# Editing a nanobody against a trafficking protein particle complex subunit

Target, a eukaryotic trafficking protein particle complex subunit: MSLIGQGSNYYFVIVGKSDNPIFELEYTTKSTEKSSENRNLSQFIAHSSLDLIDESSFSANNSNMYLKVIDKFNEYYVTAFVCASSTVKFLLLHDANKIEDASLRAFFTDIYEIYCKFTLNTFYELHTPIRSSVFEKKALALAKKYLP

Starting nanobody, numbered sequentially along the chain: QVQLVESGGGLVQAGGSLRLSCAASGRTSSIGSVGWFRQAQGKEREFVATIGWKFGRTYYTNSVKGRFTISRDDATNTVYLQMNSLKPEDTAIYYCAASSRDDDDDDSTRDYKVYWGQGTQVTVSS

The two are predicted to dock like this:
């Protein structure tokens, strides 16, 4: 039995108040030829989970921003992190649920921190696309740090 | 166990309109979302639009926003894609997809499978 397995595919999105993508990041640790088919599903899966997150927000009155894995679509898992205001949502789609919960929590916590710092920029209008290569590089570094 | 059948494709002149239908049958009570994808000759299949089953949340890819409208008829379990102001670039095979709960488990993690229709051709002439 070989422990050398497939890499993982990740799709990360920050969604604004009008369900618009503010920031998107694709990250994979394996060959991209087969991942292109999964990428085409990512927008469908991510948006489907927003509907389900809103259902959860109506039924639960808690302050915990990290919602853990909330959905599974075929072999994809969706992990969510929602600001207390519920106007900005962070979603991570991953093709295997073999990531330690502590790593997922740390990833979202650190992403949220760089997002908050970015929003303090007086030139940035909230809920609009983030068009910063510095932000993208930081987000990718966090993905590499926490997502195996 | 959801079957999807697309219809409404055809040949239309640029600037024209078509309405695609995606009829769902089987375990339709378990559907979470329905979406449309398209694949032009020699290109990868791309996302077009989606509608959520519970709250009716819709989302569109940028190239169709303002021209395409996704909607559903609960009585017939049918999802529509109204395509207005069609352009030659919209020529593709259009596929319907549905997410549907695979089991009756009351798990905290909802387990969905994605089902596909067989596609319907849309051709927009210049």

All structures and binding changes here are computed predictions, not laboratory measurements.

## Step 1: Gly32Asn/Ser99Thr

Gly32 (CDR1) has no stable contact; Ser99 (CDR3) meets target Phe44 and Phe73. True or false: the edited binder is predicted to bind less well than the parent sequence, the best design so far.

Result: False; predicted binding improves, and both edits are kept. Asn32 hydrogen-bonds to target Ser48's backbone, while Thr99 brings an extra methyl to the same phenylalanines. Either could help.

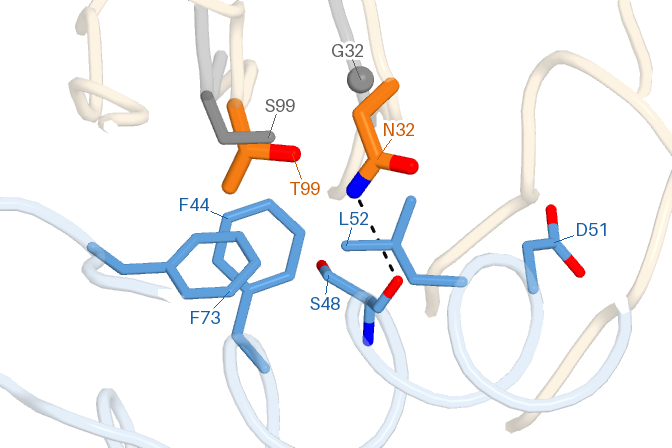
Gly32Asn/Ser99Thr, with old side chains gray, new ones orange, and target Phe44, Ser48 and Phe73 blue. These views use one predicted model apiece and draw its polar contacts as dashes; a bond that most other predictions lack is treated as absent in the text.

## Step 2: Gly35Val/Arg110Leu

Gly35 (CDR1) grazes target Phe44; Arg110 (CDR3) salt-bridges target Asp71 and pairs backbones with Lys72. Is this an upgrade?

Result: No, a large predicted downgrade; the parent sequence stays. No reliable complex emerges, so contacts cannot explain it, though position 35 may lack room for a side chain.

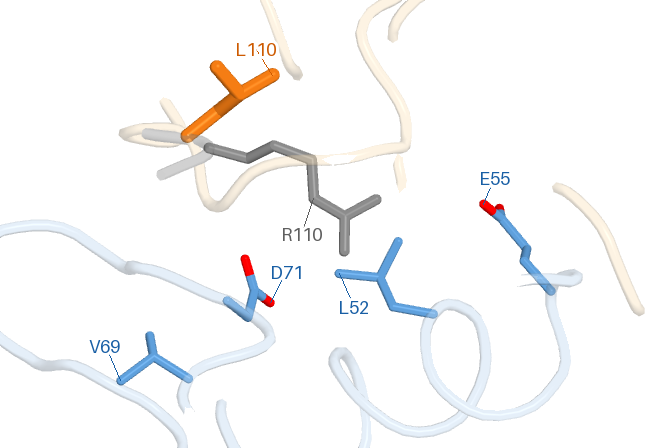
Arg110Leu near target Leu52 and Asp71.

## Step 3: Asn32Arg/Asp111Gln

Asn32 bonds to target Ser48's backbone; Asp111 (CDR3) brushes target Lys72. How does affinity change?

Result: Predicted affinity is about unchanged, so neither edit is kept. Arg32 adds a salt bridge to target Asp71 and Gln111 bonds to target Asn74's backbone. Binder Arg110 loses its bonds to Asp71 and Lys72, perhaps cancelling the gains.

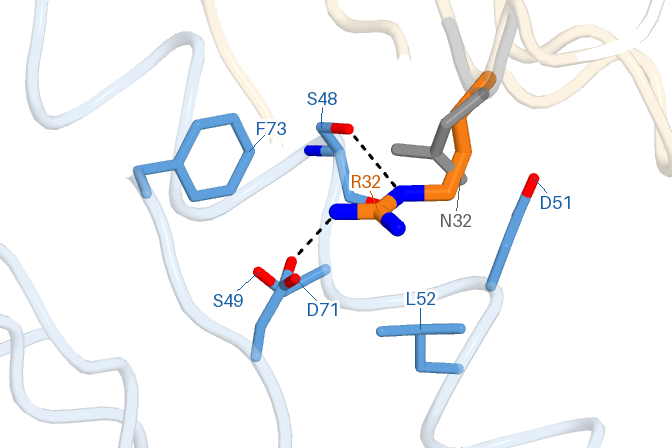
Asn32Arg near target Ser48, Leu52 and Asp71.

## Step 4: Asp105Ser/Val114Ile

In CDR3, Asp105 has no lasting contact, while Val114 touches and hydrogen-bonds to target Asn74. True or false: predicted binding weakens.

Result: False; predicted binding improves, and both edits carry forward. Ser105 remains uninvolved, but Ile114 also reaches target Ile45. Added hydrophobic contact is a plausible cause, though removing Asp105's charge could matter.

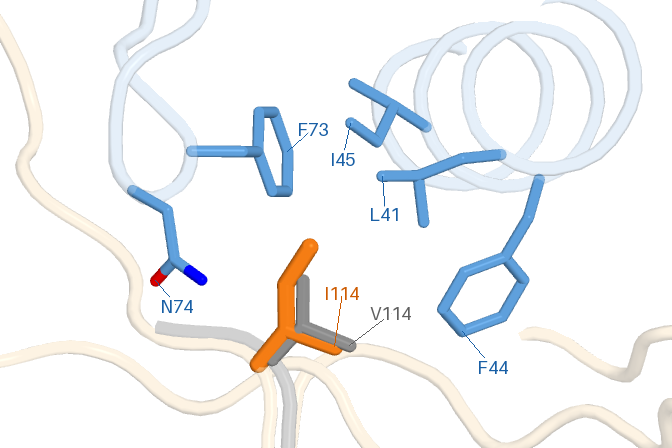
Val114Ile near target Ile45 and Asn74.

## Step 5: Ser33Gly/Thr50Leu/Tyr112Arg

Ser33 (CDR1) hydrogen-bonds to target Ser48, and Thr50 (CDR2) touches target Phe44. Tyr112 (CDR3) lies against target Leu52 and Phe73, pairing backbones with Lys72 and Asn74. Is this an upgrade?

Result: No, a predicted downgrade, and it is dropped. Leu50 adds target His47 and Ser48, and Arg112 salt-bridges target Asp71. Losing the Ser48 bond and position 112's hold on Leu52 and Asn74 may outweigh that.

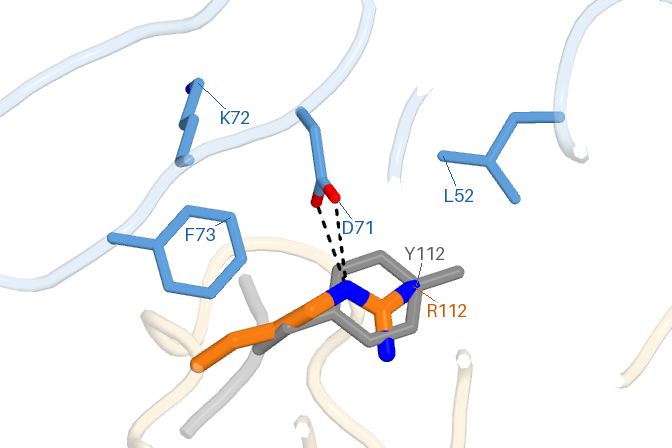
Tyr112Arg near target Asp71 and Phe73.

## Step 6: Ala97Gly/Tyr112Trp

Ala97 (CDR3) rests against target Phe44, and Tyr112 against target Leu52 and Phe73. What happens to affinity?

Result: Predicted affinity falls; the parent sequence stays. Trp112 keeps tyrosine's contacts and adds a hydrogen bond to target Asp71, but Gly97 hardly reaches Phe44. The missing methyl or tryptophan's bulk may be responsible.

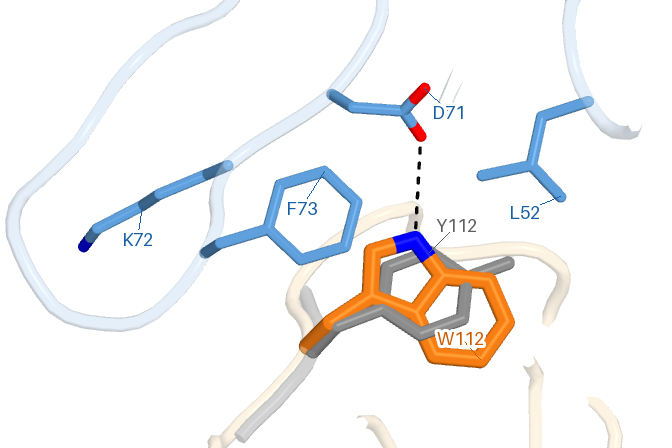
Tyr112Trp near target Leu52, Asp71 and Phe73.

## Step 7: Ser108Asn/Ile114Tyr

Ser108 (CDR3) skims target Val69 and Ile70; Ile114 contacts target Ile45 and Asn74. True or false: predicted binding weakens.

Result: True, so both edits are discarded. Asn108 stays peripheral, while Tyr114 adds target Leu41 and Phe73. Binder Asn32 loses its bond to target Ser48, hinting that the larger ring shifts the fit.

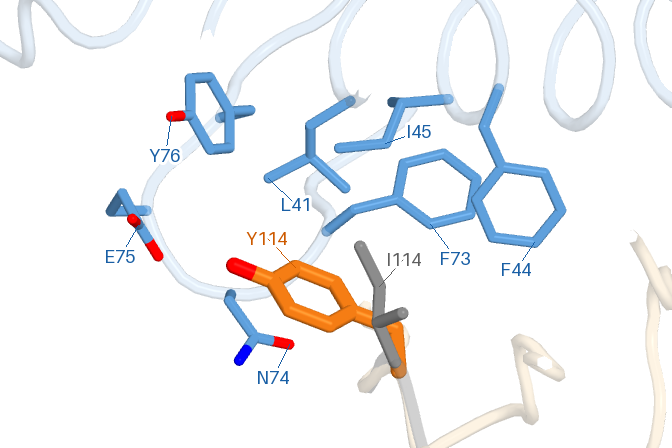
Ile114Tyr near target Leu41, Ile45 and Phe73.

## Step 8: Arg57Phe/Arg110Tyr

Arg57 (CDR2) salt-bridges target Asp19, Asp51 and Asp54, close to the like-charged Lys89. Arg110 now salt-bridges target Glu55 and pairs backbones with Ile70 and Lys72. Is this an upgrade?

Result: No, a steep predicted downgrade, not adopted. Phe57 still touches target Asp19 and Leu50, and Tyr110 keeps the Lys72 pairing, but their salt bridges vanish. Greasy rings probably suit this acidic surface poorly.

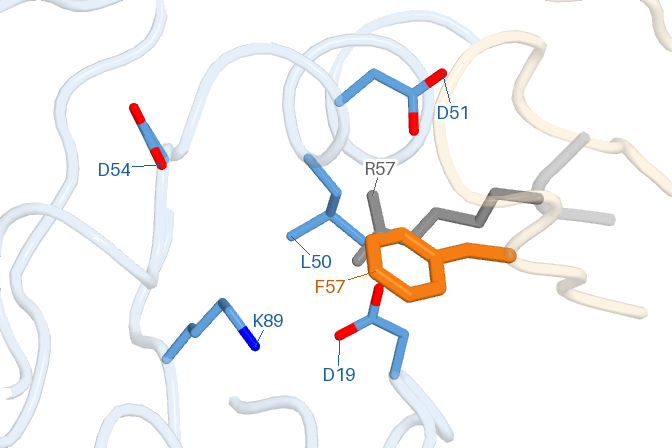
Arg57Phe near target Asp19, Asp51 and Asp54.

## Step 9: Gly35Trp/Arg57Phe/Tyr59His

Gly35 grazes target Phe44, Arg57 engages the target aspartates, and Tyr59 (CDR2) leans on target Pro21 and His47. How does affinity respond?

Result: Predicted affinity drops sharply; the parent sequence stands. Without a dependable complex, the cause is unclear, though both enlargements of Gly35 have accompanied this outcome.

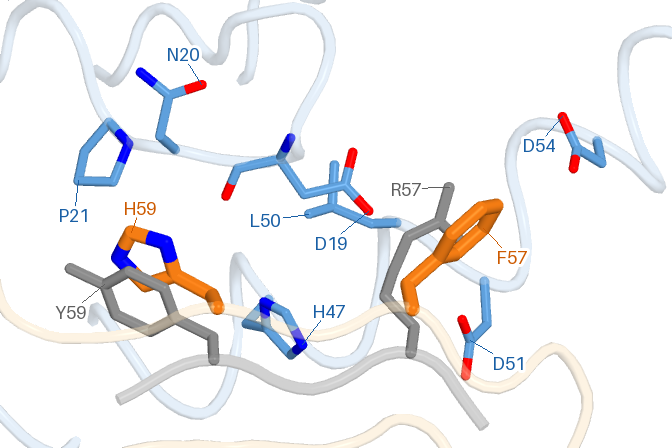
Arg57Phe/Tyr59His near target Asp19, Pro21 and His47.

## Step 10: Gly52Asp/Arg110Gln/Ile114Pro

Gly52 (CDR2) brushes target Asp51, Arg110 binds target Glu55, Ile70 and Lys72, and Ile114 hydrogen-bonds to target Asn74. True or false: predicted binding weakens.

Result: True, greatly, and nothing is kept. No credible arrangement is found. Asp52 might repel target Asp51, and proline lacks a backbone NH for hydrogen bonding.

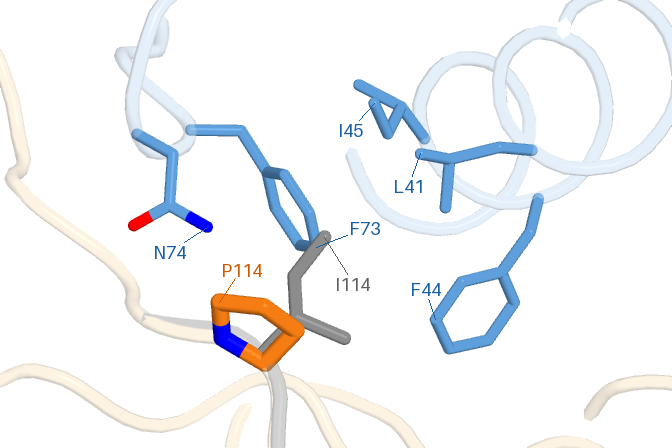
Ile114Pro near target Ile45 and Asn74.

## Step 11: Ser33Tyr/Asp111Gly/Tyr112His

Ser33 bonds to target Ser48, Asp111 skims target Lys72, and Tyr112 covers target Leu52 and Phe73. Is this an upgrade?

Result: No, a predicted sidegrade, not retained. Gly111 remains marginal. Tyr33 trades its Ser48 bond for one to target Asp51. His112 loses Leu52 but bonds to target Asp71 and keeps both backbone pairings, so the exchanges seem to balance.

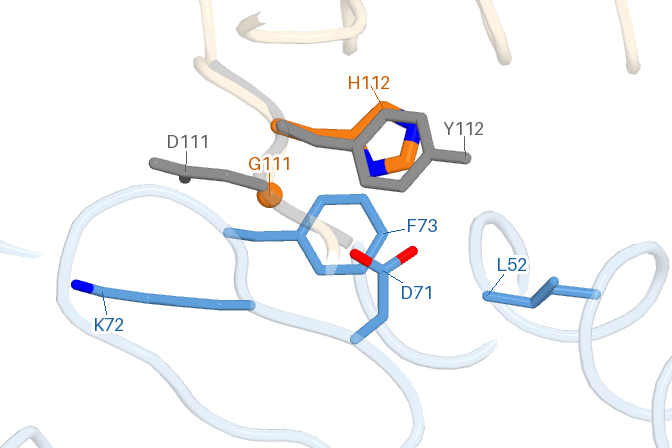
Asp111Gly/Tyr112His near target Asp71, Lys72 and Phe73.

## Step 12: Thr109Ser/Asp111Asn

Thr109 (CDR3) touches target Asp71; Asp111 only skims target Lys72. How does affinity change?

Result: Predicted affinity holds about level; the parent sequence stays. Ser109 loses its contact and Asn111 gains none, suggesting that neither side chain contributes much.

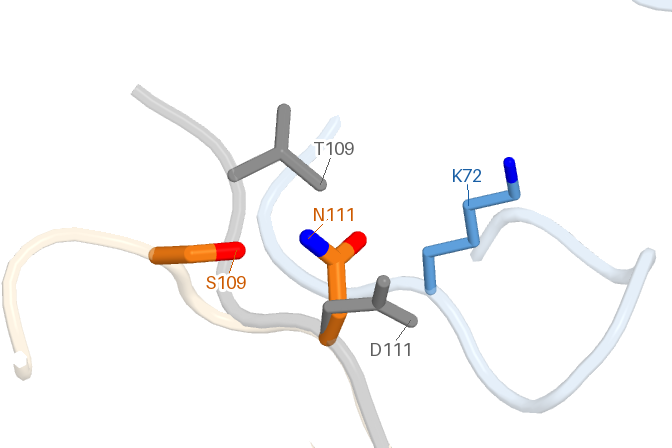
Thr109Ser/Asp111Asn near target Lys72, with the old binder overlaid on the new pose.

## Step 13: Trp53Phe/Arg57Asn/Asp111Thr

Trp53 (CDR2) grazes target Asp51, Arg57 salt-bridges the target aspartates near Lys89, and Asp111 brushes target Lys72. True or false: predicted binding weakens.

Result: False; predicted binding improves, and all three edits carry forward. Thr111 stays peripheral. The backbones of binder Phe53, Lys54 and Asn57 now bond to target Asp51, as does Asn57's side chain. A closer grip on this carboxylate may more than replace the lost salt bridges.

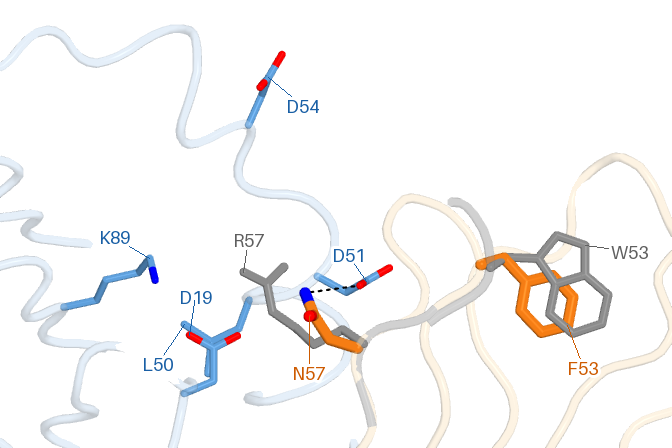
Trp53Phe/Arg57Asn near target Asp51, Asp54 and Lys89.

## Step 14: Tyr59Trp/Arg110Gly/Ile114Val

Tyr59 contacts target Pro21 and His47, Arg110 binds target Ile70, Asp71 and Lys72, and Ile114 meets target Ile45 and Asn74. Is this an upgrade?

Result: No, a predicted downgrade, and it is dropped. Trp59 spreads onto target Val13, Val15, Ala46 and Leu50. However, Gly110 loses its bonds and Val114 touches only target Phe73, so a loosened CDR3 may outweigh the gain.

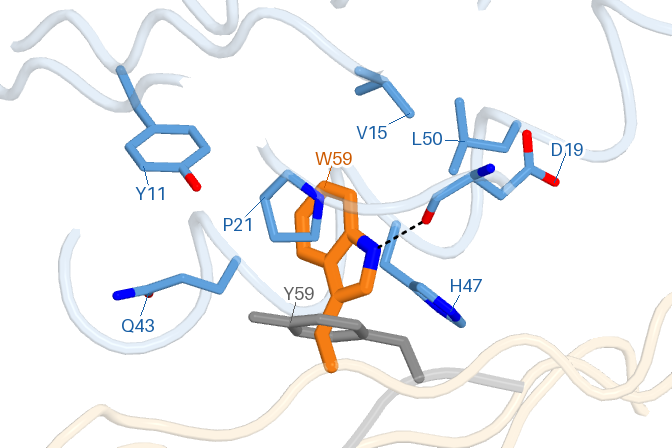
Tyr59Trp near target Val15, Pro21 and His47.

## Step 15: Arg110Asp/Tyr112Ser

Arg110 salt-bridges target Asp71; Tyr112 covers target Leu52, Asp71 and Phe73. What happens to affinity?

Result: Predicted affinity falls steeply; neither edit is kept. Asp110 disengages, plausibly repelled by Asp71. Ser112 bonds to Asp71 but loses Leu52 and its backbone pairing with target Asn74.

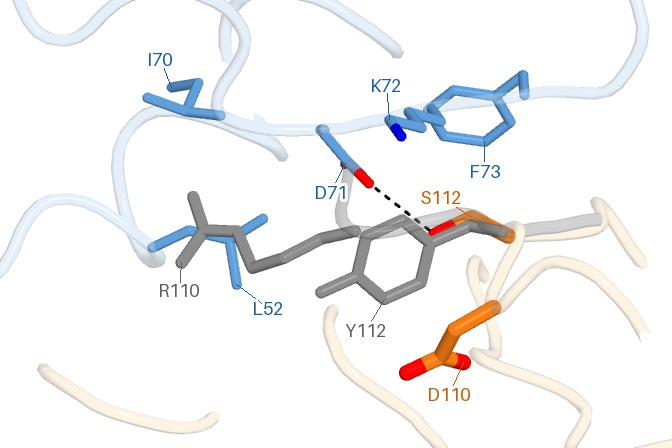
Arg110Asp/Tyr112Ser near target Asp71, Lys72 and Phe73.

## Step 16: Ala97Glu/Asp107Ile

Ala97 sits against target Phe44; Asp107 (CDR3) makes no consistent contact. True or false: predicted binding weakens.

Result: True, by a wide margin; the parent sequence stands. Ile107 gains contact with target Val69 through Lys72, while Glu97 still meets Phe44. Burying a charge against that ring is a likely cost.

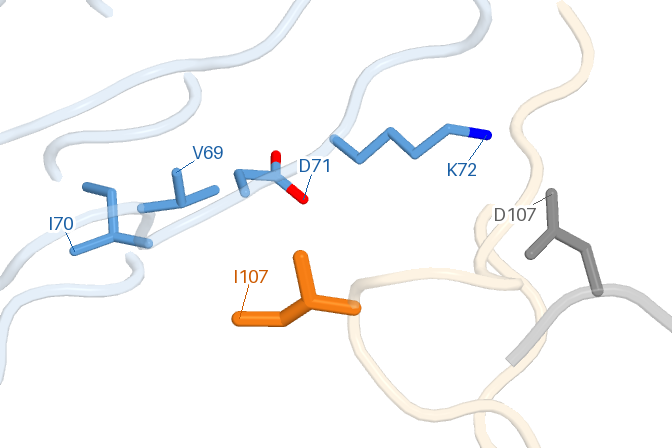
Asp107Ile near target Val69 through Lys72, with the old binder overlaid on the new pose.

## Step 17: Gly52Asn/Phe53Leu/Asn57Arg

Gly52 grazes target Asp51, to which Phe53 and Asn57 hydrogen-bond. Is this an upgrade?

Result: No, a major predicted downgrade, not adopted. Arg57 regains salt bridges to target Asp19 and Asp54, but binder positions 53, 54, 55 and 57 lose their Asp51 hydrogen bonds. Asn52 makes little contact and may distort a loop that needs glycine.

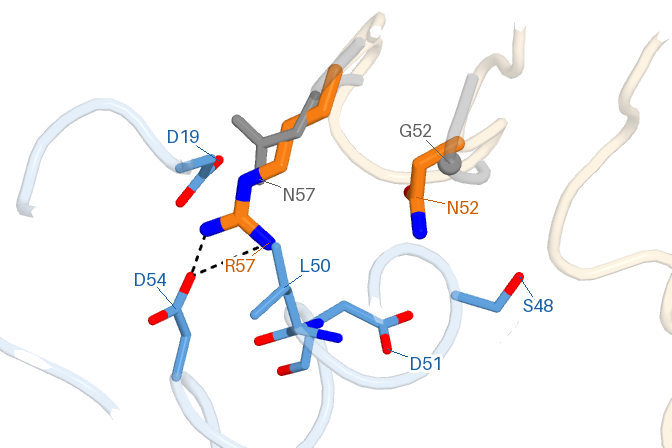
Gly52Asn/Asn57Arg near target Asp19, Asp51 and Asp54.

## Step 18: Arg110His/Thr111Val

Arg110 binds target Ile70, Asp71 and Lys72; Thr111 brushes Lys72. How does affinity change?

Result: Predicted affinity is about the same, so the parent sequence stays. Val111 remains marginal and His110 keeps only the Lys72 backbone pairing, suggesting that the salt bridge is dispensable.

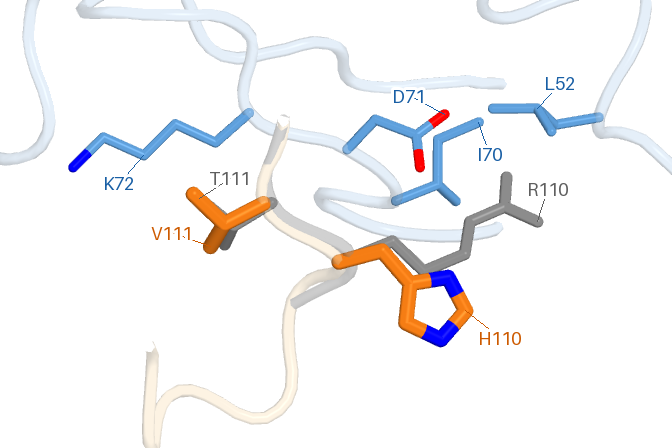
Arg110His/Thr111Val near target Asp71 and Lys72.

## What the predictions favor

The best design comes from step 13 and carries Gly32Asn/Trp53Phe/Arg57Asn/Ser99Thr/Asp105Ser/Asp111Thr/Val114Ile. Its interface is confidently modelled, with predicted binding far better than at the start.

Final sequence: QVQLVESGGGLVQAGGSLRLSCAASGRTSSINSVGWFRQAQGKEREFVATIGFKFGNTYYTNSVKGRFTISRDDATNTVYLQMNSLKPEDTAIYYCAATSRDDDSDDSTRTYKIYWGQGTQVTVSS

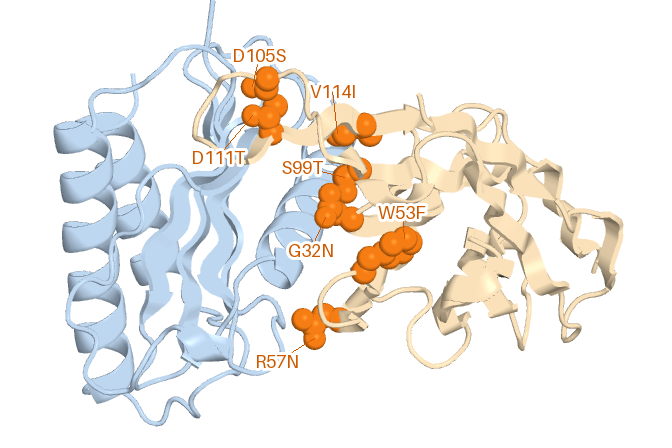
The final complex, target pale blue and binder pale orange, with side chains that differ from the start as orange spheres.

Because edits came in groups, individual preferences are inferences. Around target Phe44, the predictions favor uncharged contact from binder Phe37, Phe47, Thr50, Ala97 and Thr99. At target Asp51, they favor hydrogen bonds from the CDR2 backbone and a small polar Asn57, with Phe53 nearby.

Along target Lys72 to Asn74, they favor CDR3 backbone pairing, with arginine or histidine at binder position 110, tyrosine or histidine at 112, and isoleucine at 114 reaching target Ile45. Binder position 111 tolerates varied side chains.

They argue against enlarging binder Gly35 or Gly52, and against acids at 97 or 110, phenylalanine at 57 and proline at 114. Extra contacts or salt bridges alone do not ensure better predicted binding.